# Nanobody Design Against Neisseria RodA

The target was the rod shape-determining protein RodA from Neisseria.

Target sequence: MKITENHLAEATSFFSSSQGILQIGEQTYSEPICWQDGKISIVPQATIGELNEQIFISAIEAAENHPEVIIIGTGAKQQFMHPKIAAALSTYGVGLECMNTASACRTLVLLQGEGRSTWAWLWP

Starting nanobody, numbered sequentially along the chain: QVQLQESGGGLVQAGGSLRVSCAASGRTSSIYLMAWFRQAPGKEREFLAAMSRRGGTLYGDSVRGRFTISRDYAKNSVDLQLDGLRPEDTAVYYCAASTRLPVSEDEEDYDYWGQGTQVTVSS

All structures and shifts in binding described here were predicted, and none was measured.

## Trial 1: S52N and T57I

Together, S52N and T57I probably made a far worse binder than the starting design, the initial template. In the nanobody's CDR2, Ser52 had packed against target Leu110 and hydrogen-bonded to Glu114, while Thr57 only grazed Val109 and Leu110. The variant had no reliable pose. Asparagine may have been too bulky for the serine's place, but neither change was tested alone.

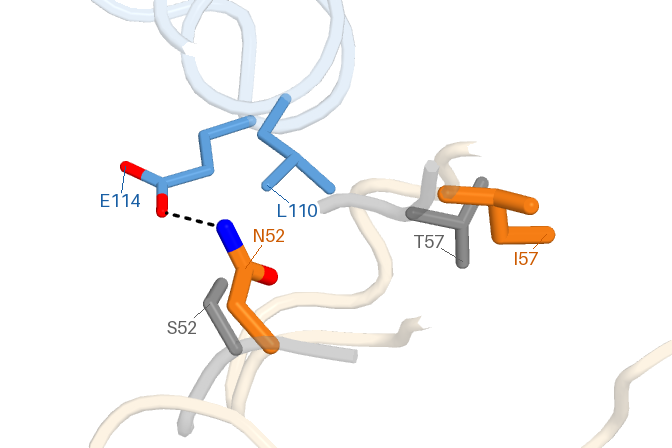
S52N and T57I near target Leu110 and Glu114, with old side chains in gray, new ones in orange and target residues in blue. Each close-up shows one of several predicted models, with close polar atoms joined by dashes; the description keeps to bonds found in a majority of the models.

## Trial 2: L58F and E108S

The variant with L58F and E108S was predicted to bind far more strongly than the template. Like the leucine before it, Phe58 in CDR2 rested on target Arg106 and Val109, and the binder's Val103 now also packed against Arg106. Position 108 in CDR3 made no lasting contact with either side chain. A broad ring plausibly covered valine and the arginine's hydrocarbon stem better, although E108S may have contributed indirectly. This variant became the template.

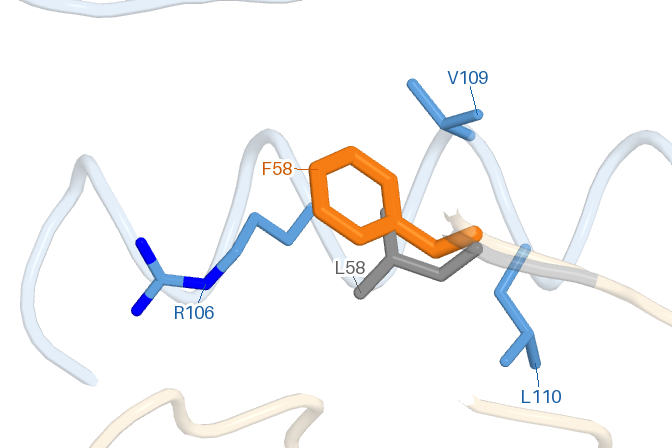
L58F beside target Arg106, Val109 and Leu110.

## Trial 3: F58I and S104V

F58I with S104V had little effect on predicted binding. Ile58 retained the contacts with target Arg106 and Val109 and added Leu110. In CDR3, Val104 packed against Arg106, which serine had only brushed. Elsewhere, binder Tyr32 gained packing on Glu114 and Glu105 a hydrogen bond to Ser103, but binder Ser52, Leu101 and Pro102 lost packing on Leu110, Glu97 and Met99, respectively. Gains and losses may have cancelled, and the template was kept.

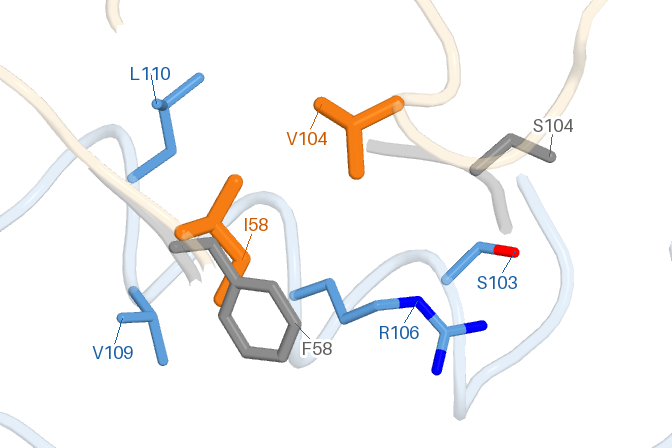
F58I and S104V with target Ser103, Arg106, Val109 and Leu110.

## Trial 4: L33N and S52P

L33N and S52P were expected to bind far less well than the template. Leu33 in CDR1 had made only marginal contact with target Leu110. Proline at 52 removed the hydroxyl available to Glu114 and restricted the backbone. No dependable pose emerged. Both replacements of Ser52 had now fared badly, suggesting a preference for a small hydrogen-bond donor, though each came with another change.

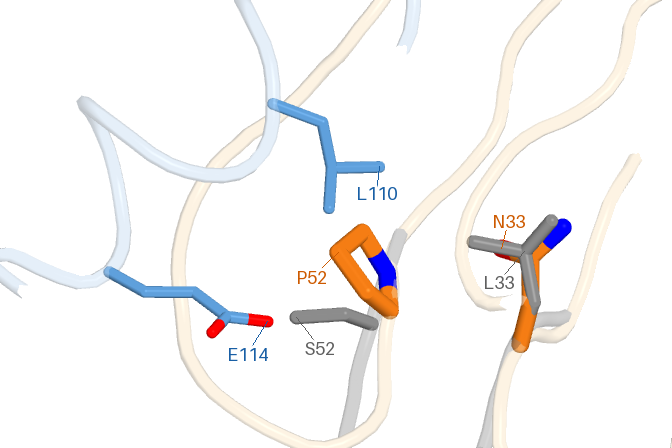
S52P and L33N laid onto the template's pose, near target Leu110 and Glu114.

## Trial 5: Y32I and G55N

With Y32I and G55N, predicted affinity fell sharply. Tyr32 in CDR1 had hydrogen-bonded to target Glu114 and Arg116, which an isoleucine side chain cannot do. Gly55 in CDR2 had lain at the edge of contact with target Gly113, perhaps with little room for a side chain. The variant could not be placed with confidence, and either change could have been responsible.

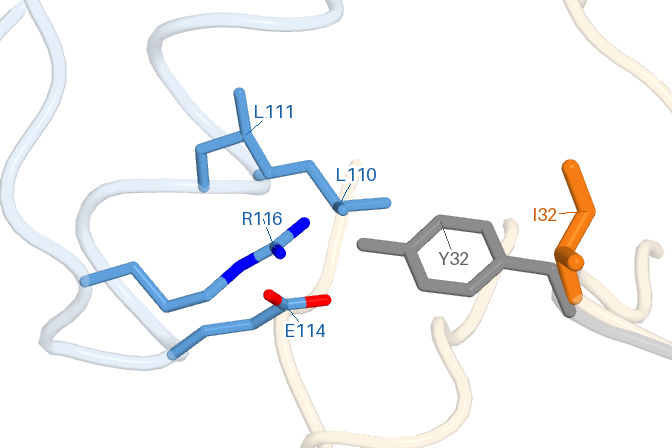
Y32I laid onto the template's pose, among target Leu110, Leu111, Glu114 and Arg116.

## Trial 6: Y32F

Y32F was flagged as probably binding much more loosely than the template. This single change preserved the ring and removed only the hydroxyl, yet left no reliable pose. The hydrogen bonds to target Glu114 and Arg116 therefore seemed important in this template.

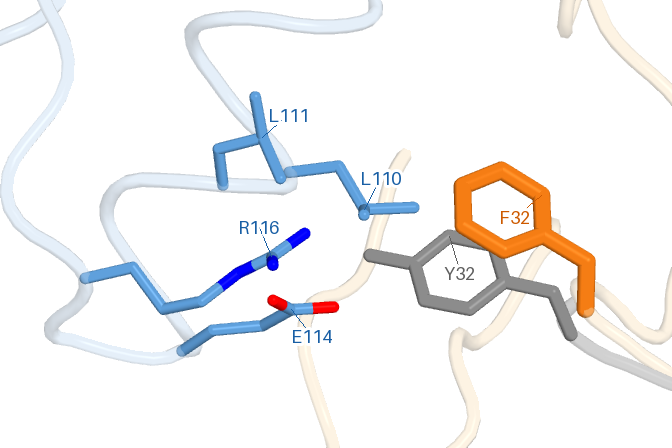
Y32F overlaid on the template's pose, with target Leu110, Leu111, Glu114 and Arg116.

## Trial 7: L33M

L33M probably produced a much poorer binder, and its position on the target was uncertain. The slight contact between binder Leu33 and target Leu110 did not explain so large an effect. Since asparagine had also fared badly here, leucine's shape may have helped support the binding loops.

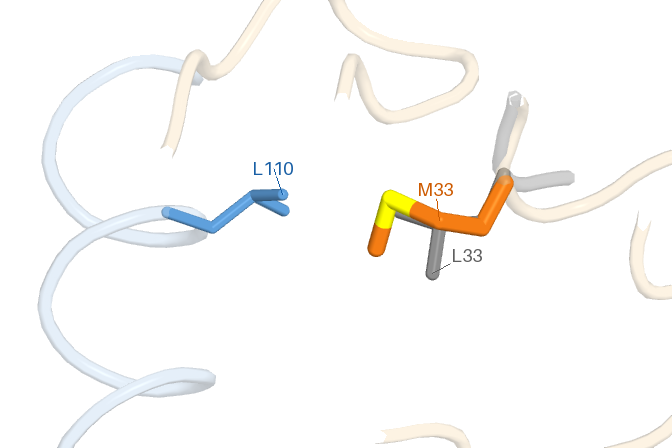
L33M overlaid on the template's pose, beside target Leu110.

## Trial 8: L101S

As a variant of the template, L101S was a far weaker binder in the predictions. Leu101 in CDR3 had packed against target Glu97, Thr107 and Leu111, spanning a strand and a helix. With serine, no convincing pose remained. A short polar side chain presumably could not fill that space, pointing to Leu101 as a hydrophobic anchor.

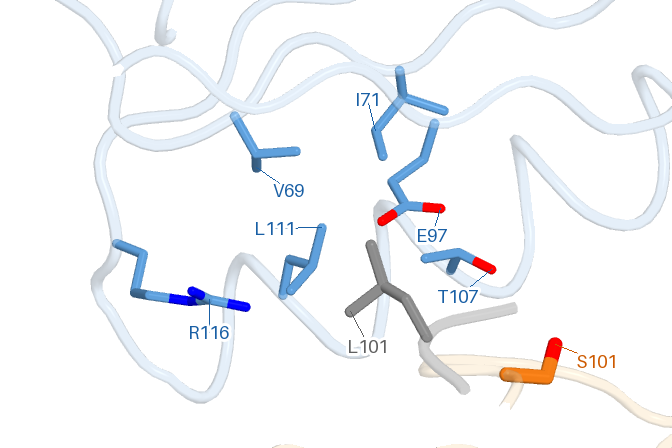
L101S laid onto the template's pose, among target Val69, Ile71, Glu97, Thr107, Leu111 and Arg116.

## Trial 9: Y32W and F58H

Y32W with F58H greatly weakened predicted binding and left the pose unresolved. Tryptophan, like the earlier replacements of Tyr32, lacked the hydroxyl that had engaged target Glu114 and Arg116. Histidine offered Arg106 and Val109 a smaller, more polar ring than phenylalanine. Both were plausible costs that this pairing could not separate.

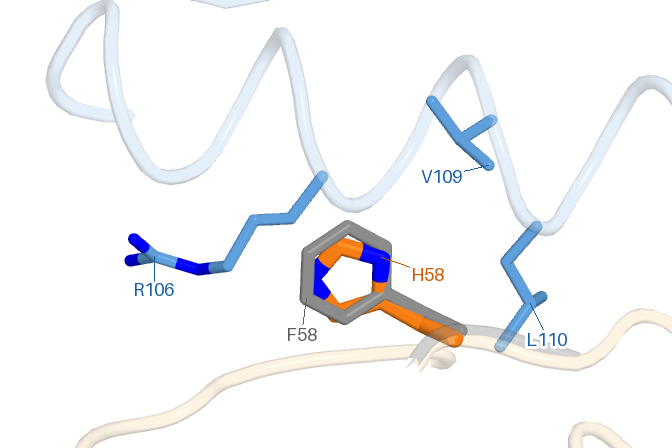
F58H laid onto the template's pose, near target Arg106, Val109 and Leu110.

## Trial 10: T99L and E105D

T99L and E105D came out ahead of the template in predicted binding. In CDR3, Glu105 had packed against target Arg106, and Asp105 kept that contact while adding a salt bridge. The shorter side chain may have positioned its carboxylate better. Binder position 99 had no steady target contact before or after, while framework Arg64 gained packing on target Phe14. The salt bridge was an attractive explanation, though it was not isolated. Both changes entered the template.

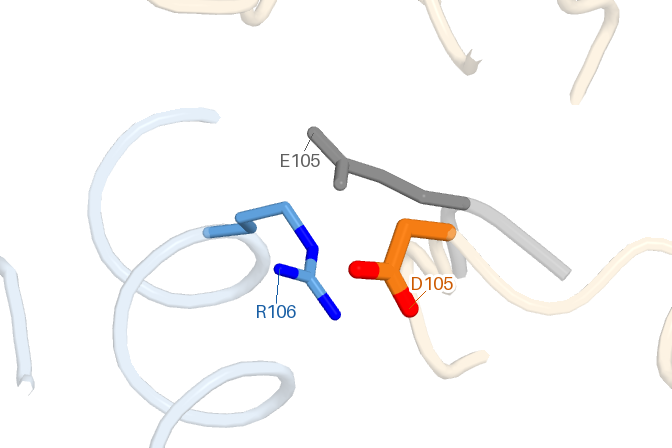
E105D beside target Arg106.

## Trial 11: F58L and V103A

With F58L and V103A, affinity was expected to drop steeply. Leu58 still touched target Arg106 and Val109. In CDR3, Ala103 kept valine's backbone hydrogen bond to Thr107 and its packing on Thr107 and Leu110, but lost both kinds of contact with Arg106. The pose shifted: binder Tyr32 gained packing on Glu114, while binder Arg64, Leu101 and Pro102 lost it on Phe14, Glu97 and Ser103, respectively. Shrinking two side chains may have left the helix poorly covered, and the template stayed as it was.

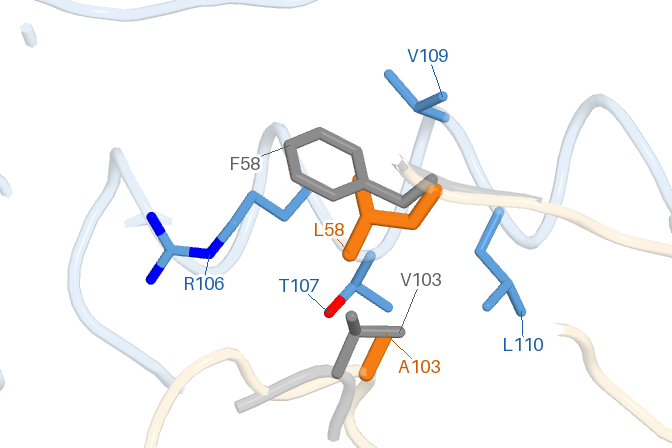
V103A and F58L, with the template laid onto the new pose, near target Arg106, Thr107, Val109 and Leu110.

## Trial 12: F58Y and D105Y

F58Y with D105Y was flagged as a probably far looser binder, with no trustworthy pose. Tyrosine at 105 gave up the charge that had paired with target Arg106, while tyrosine at 58 added a hydroxyl to the ring lying on Arg106 and Val109. Lost attraction or crowding could each have accounted for the result.

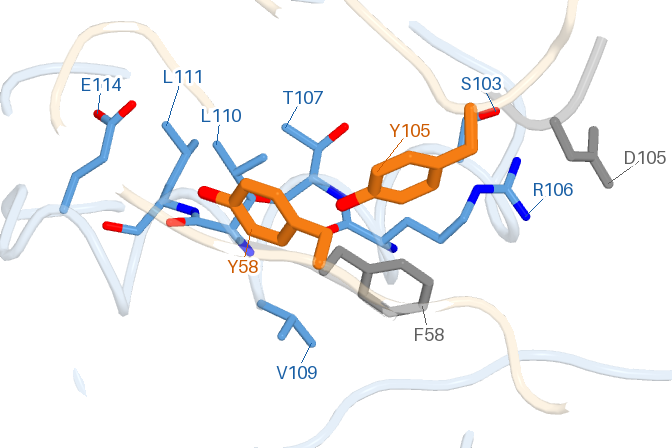
F58Y and D105Y laid onto the template's pose, with target Ser103, Arg106, Thr107, Val109, Leu110, Leu111 and Glu114.

## Trial 13: P102I

P102I probably made a better binder. Ile102 in CDR3 packed against target Met99 and Ser103 as proline had, but the pose shifted. Binder Arg100 gained a hydrogen bond to the backbone of target Cys98, and Phe58 gained packing on Leu110. Releasing proline's backbone constraint may have let the loop settle against the strand.

Binder Leu33 lost contact with Leu110, and Tyr32 lost its hydrogen bonds to Glu114 and Arg116. Bonds that had seemed important in one pose were thus apparently dispensable in another. P102I was carried into the template.

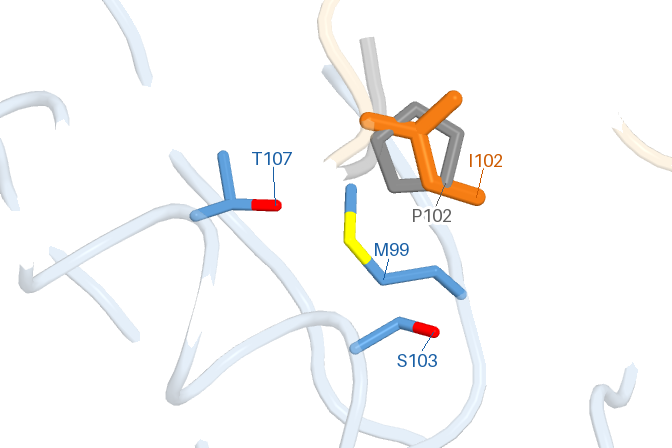
P102I with target Met99, Ser103 and Thr107.

## Trial 14: V103I and D105Q

The variant carrying V103I and D105Q was computed to bind far more weakly and had no reliable pose. Binder Val103 had packed against target Arg106, Thr107 and Leu110, with backbone hydrogen bonds to the first two. Isoleucine's extra carbon may have disturbed that close fit, while neutral glutamine could not preserve the salt bridge to Arg106.

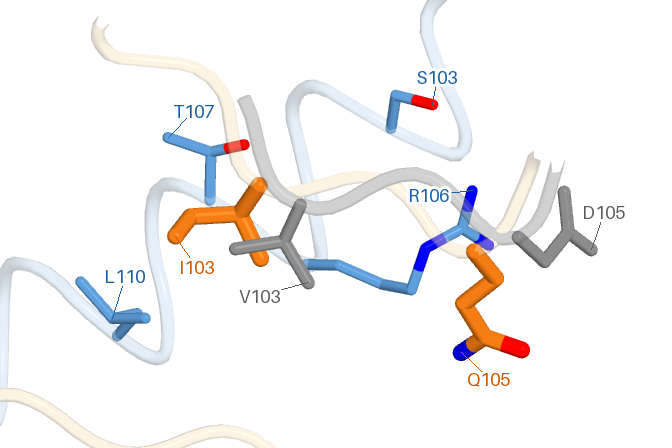
V103I and D105Q laid onto the template's pose, near target Ser103, Arg106, Thr107 and Leu110.

## Trial 15: G56L and D105L

G56L with D105L sharply weakened predicted binding. In CDR2, Leu56 packed against target Leu110, which glycine had only skimmed. Leu105 still touched Arg106, but without a salt bridge. In the shifted pose, binder Arg54 lost its salt bridge to Glu68, and Phe58 left Arg106 and Val109. A new salt bridge from binder Arg64 to Glu10 and packing of Leu101 on Thr107 apparently did not compensate. Neither change was kept.

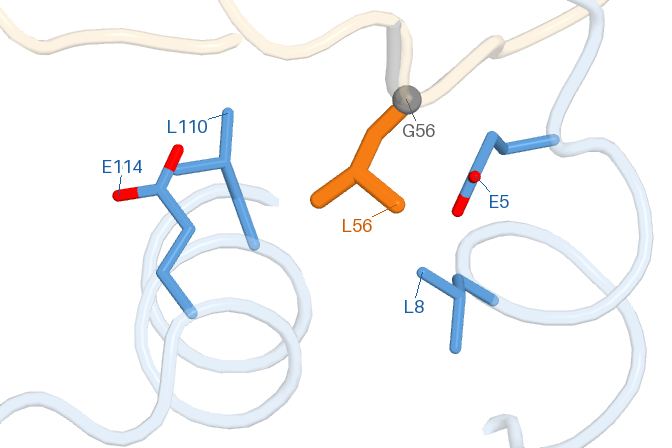
G56L, with the template laid onto the new pose, near target Glu5, Leu8, Leu110 and Glu114.

## The resulting design

The best design was that of trial 13, carrying L58F, T99L, P102I, E105D and E108S. It had a confidently modelled interface and was predicted to bind far better than the starting nanobody.

Final sequence: QVQLQESGGGLVQAGGSLRVSCAASGRTSSIYLMAWFRQAPGKEREFLAAMSRRGGTFYGDSVRGRFTISRDYAKNSVDLQLDGLRPEDTAVYYCAASLRLIVSDDESDYDYWGQGTQVTVSS

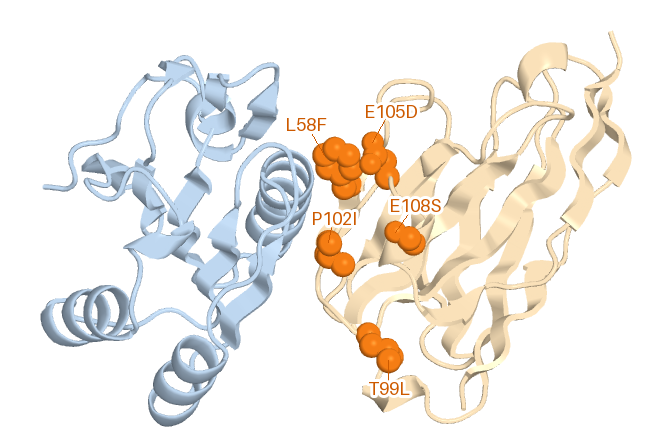
The final complex, with the target in pale blue, the binder in pale orange and side chains that differ from the start as orange spheres.

## What this target wants from a binder

The predictions favored nonpolar cover for the target helix around Arg106 to Leu111: phenylalanine at binder position 58, with isoleucine tolerated alongside S104V, valine at 103 and leucine at 101. Isoleucine at 102 was preferred to proline, in a pose where binder Arg100 reached the backbone of target Cys98.

Polar partners completed the modelled interface. Binder Asp105 paired with Arg106, the small Ser52 hydrogen-bonded to Glu114, and Arg54 paired with Glu68 despite lying near the like charge of Arg116.

The clearest things to avoid, each tested alone before the pose shifted with P102I, were serine at 101, methionine at 33 and removal of the Tyr32 hydroxyl. Evidence from paired changes also argued, less firmly, against neutralizing 105, resizing 103, placing polar rings at 58, or replacing Ser52, Gly55 or Gly56 with larger residues.